Biochemist: The site is on an archaeal nascent polypeptide-associated complex protein, and it mixes greasy methionines and leucines with charged side chains. How does a nanobody cover the former without stranding the latter away from water?

The target: MVFNPRMSRRETERLLRRMGISMEELEGVEEVRIITNDKTIVVKAPQVLRLMASGTPIFQVTGEISEEGREVSVRSESKFTEEDVLFVAHQTGKTLEEARSALVGADGDLAKAILLLKS

The starting nanobody: QVQLQESGGGLVQAGGSLRLSCAASGSLGIILVWDWDRQAPGKQRELVATIAIGGKTYYADSVKGRFTISRDNAKNTVYLQMNSLKPEDTAVYYCNAVTVDAPFNFYFYWGQGTQVTVSS

Co-folded model of the target and the binder:
């Protein structure tokens, strides 16, 4: 094995660089956001290592994890359908986006969404 | 606990082929480099082949054109395809891995070895 445990960190990094691998720690990262179709994963105050391997970047993110994303994923597995949005819009005279926002706020309750928009 | 396990060794006649596999089990950081070493009786361990995470490879002159290293990142597995085997290839073959974890901790793992014997 070209690498061995008795090598210094610097010597190990030098050998990796000859193999087309470079790495650096990104400093000052306040958060990392991974946005998916149903949620956002947030890593606060992360340690971030950037690897470059033959021109391909790879990030290792370590830190406190939380999940957000009610605001981006609600529409995909929501407690209401597109027909519900149309119904609320027609019943209230509001736009489709206004009806959708009201249904989000009402947690899919049609009657509550209509009430919110008519008050 | 991380363990590397080799398989695919055995007895083969000269001119034959073998495929070695090495799978990592347990919690690993990012595997930066796999390599295959070998040690014949009475000889020092020598590097056979290396593959880096980006796909860059290196081969010892004695095996170039006959051996091919490859990796399957999803399975944490490295392979060594050995063709046109010679009696001189007889050795215990070891897989090794170098990993990194944040912030910059390097870890070194080695397998227990698999015997390859090439008869004339």
């Amino acid at each position: 094995m070209v690498f061995n445990p008795r090598m210094s960190r610097r010597e190990t990094e030098r050998l990796l660089r000859r193999m087309g691998i470079s790495m650096e720690e990104l400093e000052g990262v306040e958060e990392v956001r991974i946005i998916t179709n149903d949620k956002t994963i947030v890593v606060k105050a992360p340690q971030v290592l950037r690897l470059m391997a033959s021109g391909t970047p790879i990030f290792q993110v370590t830190g406190e994890i939380s999940e957000e994303g009610r605001e981006v994923s609600v529409r995909s597995e929501s407690k209401f359908t597109e027909e519900d949005v149309l119904f609320v819009a027609h019943q209230t005279g509001k736009t489709l986006e206004e009806a959708r926002s009201a249904l989000v706020g009402a947690d899919g309750d049609l009657a509550k969404a209509i009430l919110l928009l008519k008050s | 606990q991380v363990q590397l396990q080799e398989s695919g060794g055995g007895l083969v006649q000269a001119g034959g082929s073998l495929r070695l596999s090495c799978a990592a089990s347990g919690s690993l950081g990012i595997i930066l480099v796999w390599d295959w070493d070998r040690q014949a009786p009475g000889k020092q361990r020598e590097l056979v082949a290396t593959i880096a995470i980006g796909g860059k490879t290196y081969y010892a002159d004695s095996v170039k054109g006959r051996f091919t290293i490859s990796r399957d990142n999803a399975k944490n597995t490295v392979y060594l395809q050995m063709n046109s085997l010679k009696p001189e290839d007889t050795a215990v073959y070891y897989c090794n891995a170098v990993t990194v974890d944040a912030p910059f901790n390097f870890y070194f793992y080695w397998g227990q070895g698999t015997q390859v014997t090439v008869s004339s």

Structural biologist: The structures are computed, and every effect on binding is a model's judgement of the interface, not a measurement. Numbering runs sequentially along each chain, without an antibody scheme. All mutations are in the nanobody, and each candidate is built on and compared with the best so far, the working design.

Biochemist: P103 in CDR3 grazes target E25 and Q47. Does P103Q give better affinity?

Structural biologist: No, predicted affinity is poorer, and no reliable pose emerges. With so little contact to lose, proline may matter for the loop's shape.

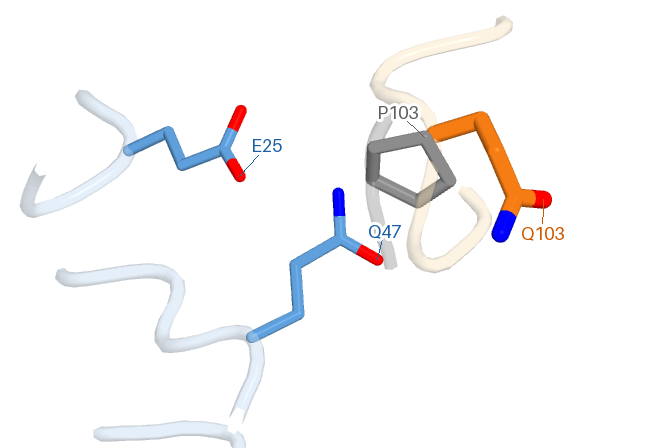
P103Q near target E25 and Q47, with the old side chain gray, the new one orange and target residues blue. Throughout, dashed lines are the polar contacts of just the one model drawn; the text counts only contacts that most of the models share.

Biochemist: I30 in CDR1 rests on target L51 and Q60. In CDR3, A97 brushes target M1, and F106 covers target R9, T12, E13, L16 and M23. How does I30F, A97P, F106D bind?

Structural biologist: More weakly, by prediction, and its placement is uncertain. Putting a charge into a hydrophobic patch is suspect, but three mutations share the blame.

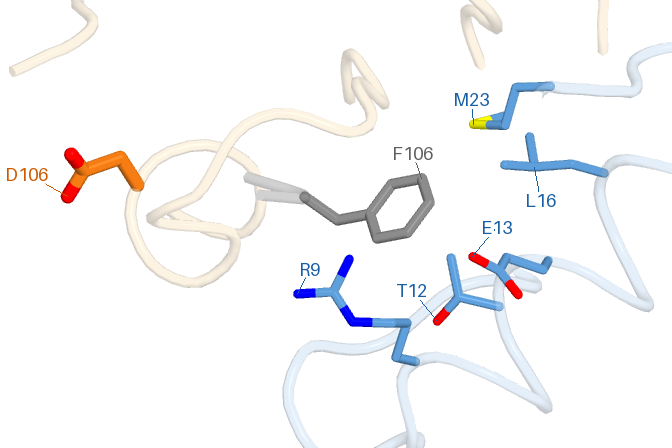
F106D laid onto the earlier pose, with target R9, T12, E13, L16 and M23.

Biochemist: A52 in CDR2 touches target M19, and the backbone of A102 in CDR3 hydrogen-bonds to target Q60. Your verdict on A52S with A102V?

Structural biologist: Neutral; computed binding is about flat. S52 meets target I21, while V102 lies against target Q60 and T62 without the hydrogen bond. Gains and losses may cancel, and neither mutation stays.

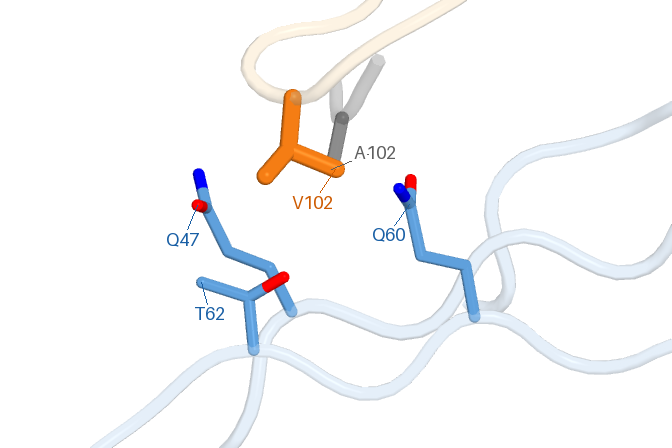
A102V beside target Q47, Q60 and T62.

Biochemist: K56 in CDR2 hydrogen-bonds to the target's R18 backbone and leans on its M19. Is K56F worth pursuing?

Structural biologist: Yes, it is predicted to bind better and becomes the working design. F56 gives up the hydrogen bond but stays on M19. An aromatic ring probably suits methionine better, and it removes a positive charge near the arginine.

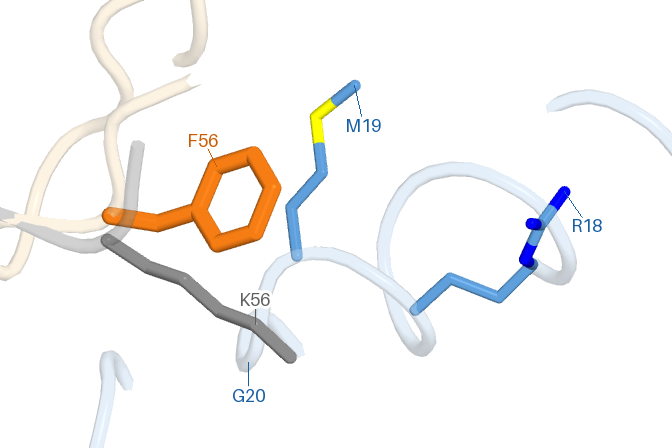
K56F beside target R18, M19 and G20.

Biochemist: Back to F106, spanning the target's R9 to L16 helix and M23. Does binding survive F106D alone?

Structural biologist: No, it weakens in the model. Of those partners, D106 keeps only T12. Aspartate probably cannot replace the ring's cover of L16 and M23, and target E13 may repel it.

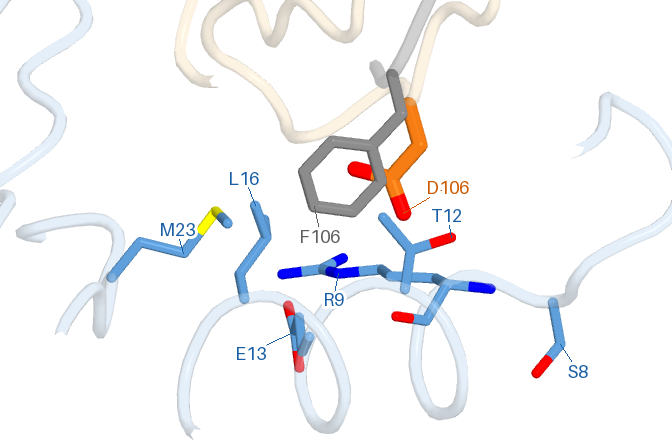
F106D among target R9, T12, E13, L16 and M23.

Biochemist: Does I30G, at the residue resting on target L51 and Q60, improve affinity?

Structural biologist: No, computed affinity falls. G30 loses L51 and hardly reaches Q60, suggesting that this strand surface needs a hydrophobic side chain over it.

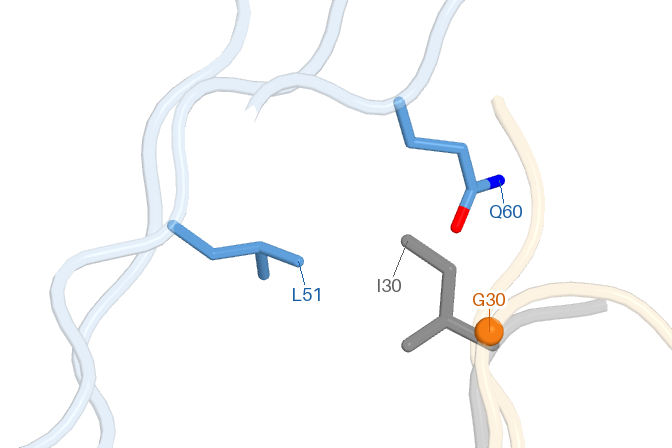
I30G beside target L51 and Q60.

Biochemist: A52 now only skims target M19 and I21. How does A52W bind?

Structural biologist: Far more weakly, the model says, with no dependable pose. Serine was tolerated in the earlier pair, so there is probably room only for something small.

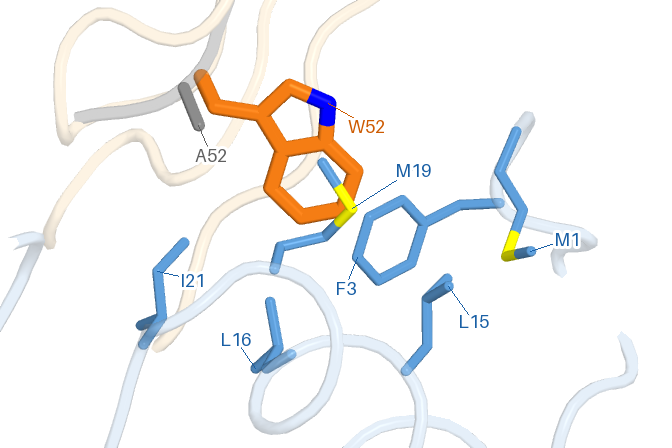
A52W among target F3, L16, M19 and I21.

Biochemist: P103 lightly touches target R9 and E25, and F108, also in CDR3, sits on target F3 and P5. What about P103I with F108I?

Structural biologist: Strongly unfavourable; predicted binding drops steeply, without a convincing pose. Isoleucine might distort the loop at 103 or fit poorly where the flat ring was at 108.

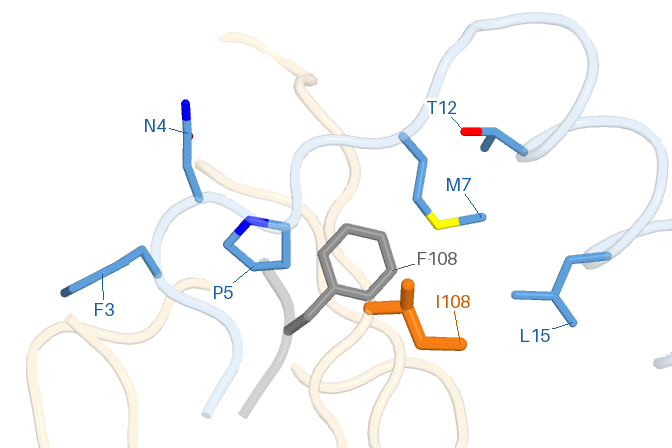
F108I near target F3, N4 and P5.

Biochemist: V100 in CDR3 contacts target L49. Is V100P worth pursuing?

Structural biologist: No, it is expected to bind worse. P100 leaves L49 and just grazes target Q60, while nanobody D101 and A102 lose their hydrogen bonds to Q60. Proline probably bends this stretch out of register.

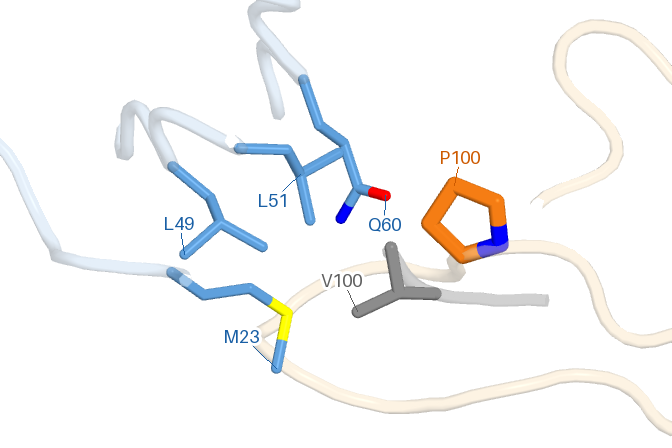
V100P near target L49, L51 and Q60.

Biochemist: V33 in CDR1 lies on target F3 and M19, and F108 on target F3 and P5. Does binding survive V33P with F108L?

Structural biologist: No, it weakens greatly in the prediction, and the pose is unresolved. Both neighbours of F3 change at once, so either could be responsible.

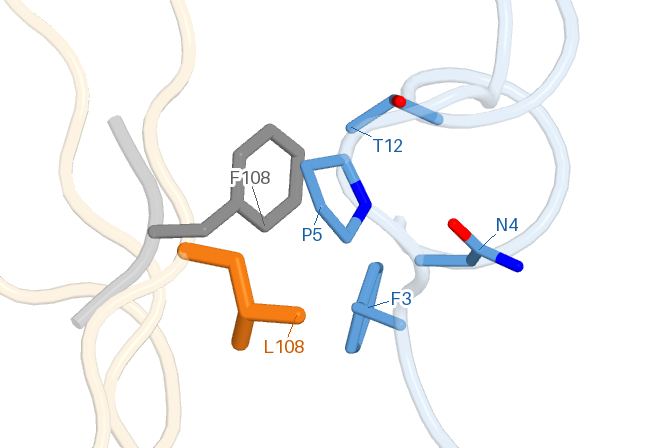
F108L laid onto the earlier pose, with target F3, N4, P5 and T12.

Biochemist: I53 in CDR2 sits against target I21 and I58. Does I53V raise affinity?

Structural biologist: No, modelled affinity is about equal, so I53 stays. Valine keeps I21 and trades I58 for target A53; either branched hydrophobe seems adequate.

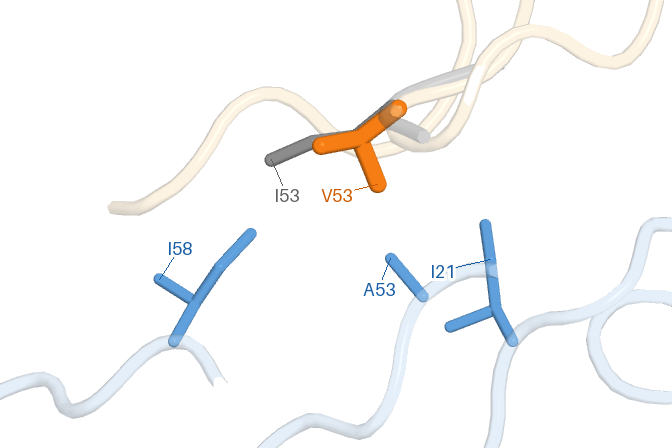
I53V among target I21, A53 and I58.

Biochemist: How does A102P with F108H bind, given A102's backbone bond to target Q60 and F108's seat on target F3 and P5?

Structural biologist: More weakly, as computed, and the nanobody shifts. P102 touches target T62, H108 moves to target M7 and L15, and CDR1 loses several hydrophobic contacts. Proline cannot donate a backbone hydrogen bond and histidine is more polar than phenylalanine; either might unseat the loop.

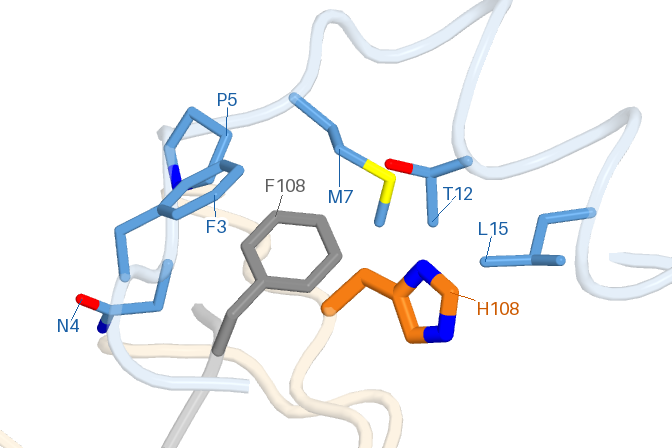
F108H with target F3, P5, M7 and L15.

Biochemist: G54 in CDR2 is in faint contact with the target's A53 and S54, as P103 is with its R9 and E25. Your verdict on G54S with P103G?

Structural biologist: Favourable; predicted binding rises, and both join the working design. The new serine hydrogen-bonds to the target's M19 backbone, touches its G20 and A53, and makes a backbone hydrogen bond to the target's own S54. G103 contacts little, but the nanobody's bonding to target Q60 passes from D101 and A102 to V100. The serine may anchor CDR2 while glycine relaxes CDR3, though neither is isolated.

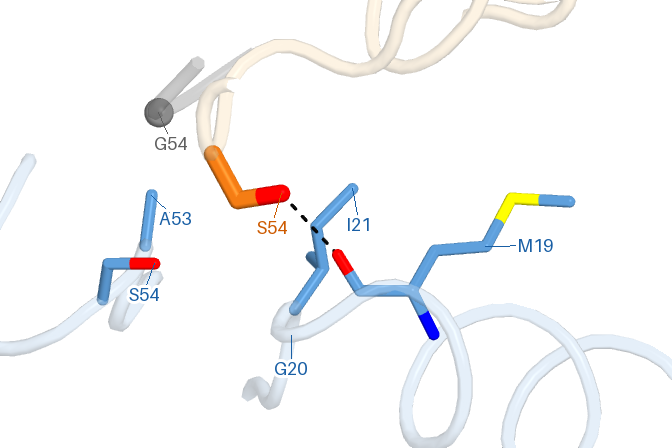
G54S among target M19, G20, A53 and S54.

Biochemist: In CDR3, V98 touches target M1 and F3; F104 spans target R9, E13, M23, E25 and L49; and F108 covers target M1, F3 and P5. Is V98M, F104M, F108Y worth pursuing?

Structural biologist: Yes, it should bind better according to the model, and all three are carried forward. M98 reaches from target F3 to T12 and L16. M104 trades target E13 for E24 and adds a backbone hydrogen bond to target R9. Y108 keeps the ring's contacts and hydrogen-bonds to the target's N4 backbone. Flexible packing and new polar links plausibly help, but the credit is shared.

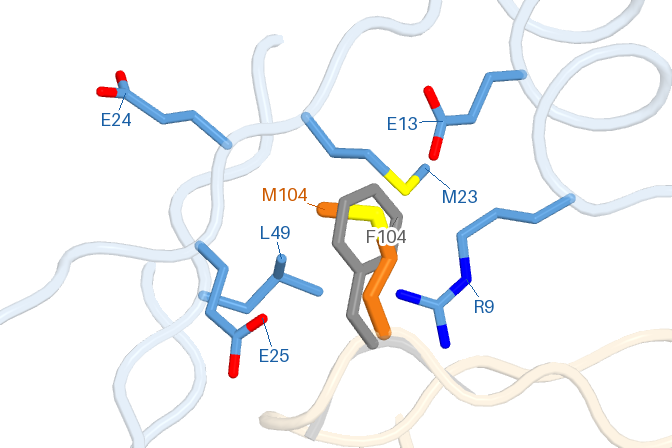
F104M among target R9, M23, E24, E25 and L49.

Biochemist: G29 in CDR1 skims target Q60, N105 in CDR3 skims target R9, and M104 holds the patch just described. Does binding survive G29H, M104W, N105Y?

Structural biologist: No, predicted binding falls sharply. W104 covers much the same patch without the bond to R9, H29 still only skims Q60, and Y105 finds no lasting partner. Those contacts hardly explain so large a drop.

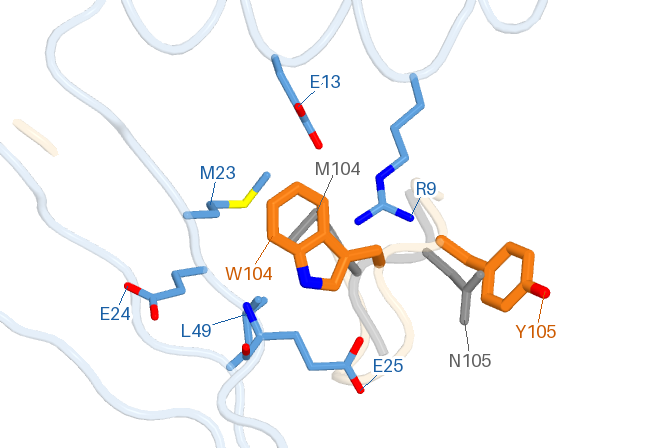
M104W and N105Y near target R9, M23, E25 and L49.

Biochemist: Nanobody S54 bonds to the target's M19 backbone, N96 in CDR3 touches target M1, and F106 lies on target T12, L16 and M23. Do S54M, N96L and F106A improve affinity?

Structural biologist: No, computed affinity is far poorer, with no trustworthy pose. Losing both the serine hydroxyl and the ring at 106 is a likely cause, though N96L may contribute.

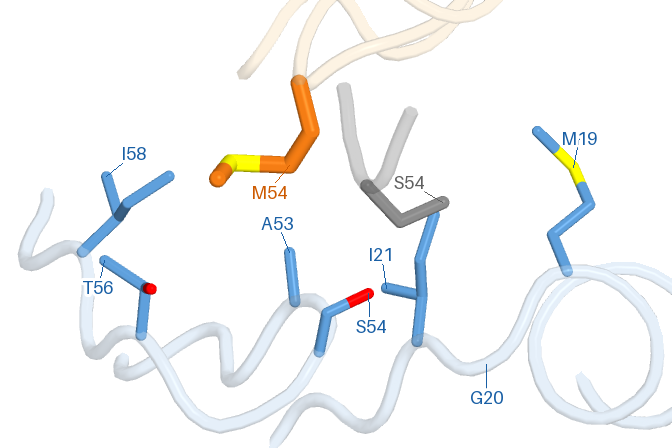
S54M near target M19, G20, A53 and S54.

Biochemist: Which design comes out best overall?

Structural biologist: The one carrying G54S, K56F, V98M, P103G, F104M and F108Y. It is predicted to bind far better than the start, with a confidently modelled interface.

Its sequence: QVQLQESGGGLVQAGGSLRLSCAASGSLGIILVWDWDRQAPGKQRELVATIAISGFTYYADSVKGRFTISRDNAKNTVYLQMNSLKPEDTAVYYCNAMTVDAGMNFYYYWGQGTQVTVSS

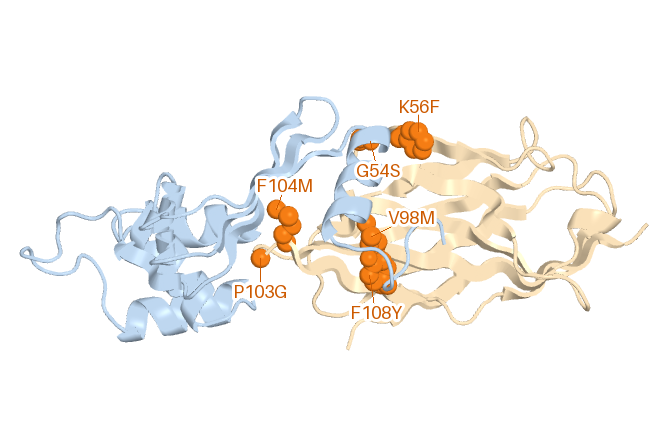
The final complex, target pale blue and nanobody pale orange, with side chains that differ from the start as orange spheres.

Biochemist: So what does this target want?

Structural biologist: The predictions favour broad hydrophobic cover edged with hydrogen bonds. Single mutations support nanobody F106 on target L16 and M23, F56 on target M19, I30 on target L51, V100 on target L49, and isoleucine or valine at 53. Grouped mutations suggest serine at 54, methionines at 98 and 104, glycine or proline at 103, and tyrosine or phenylalanine at 108 against the target's N-terminal segment. They argue against bulk at 52, aspartate at 106, glycine at 30, glutamine at 103 and proline at 100 and, less certainly, against giving up the benzene ring at 108.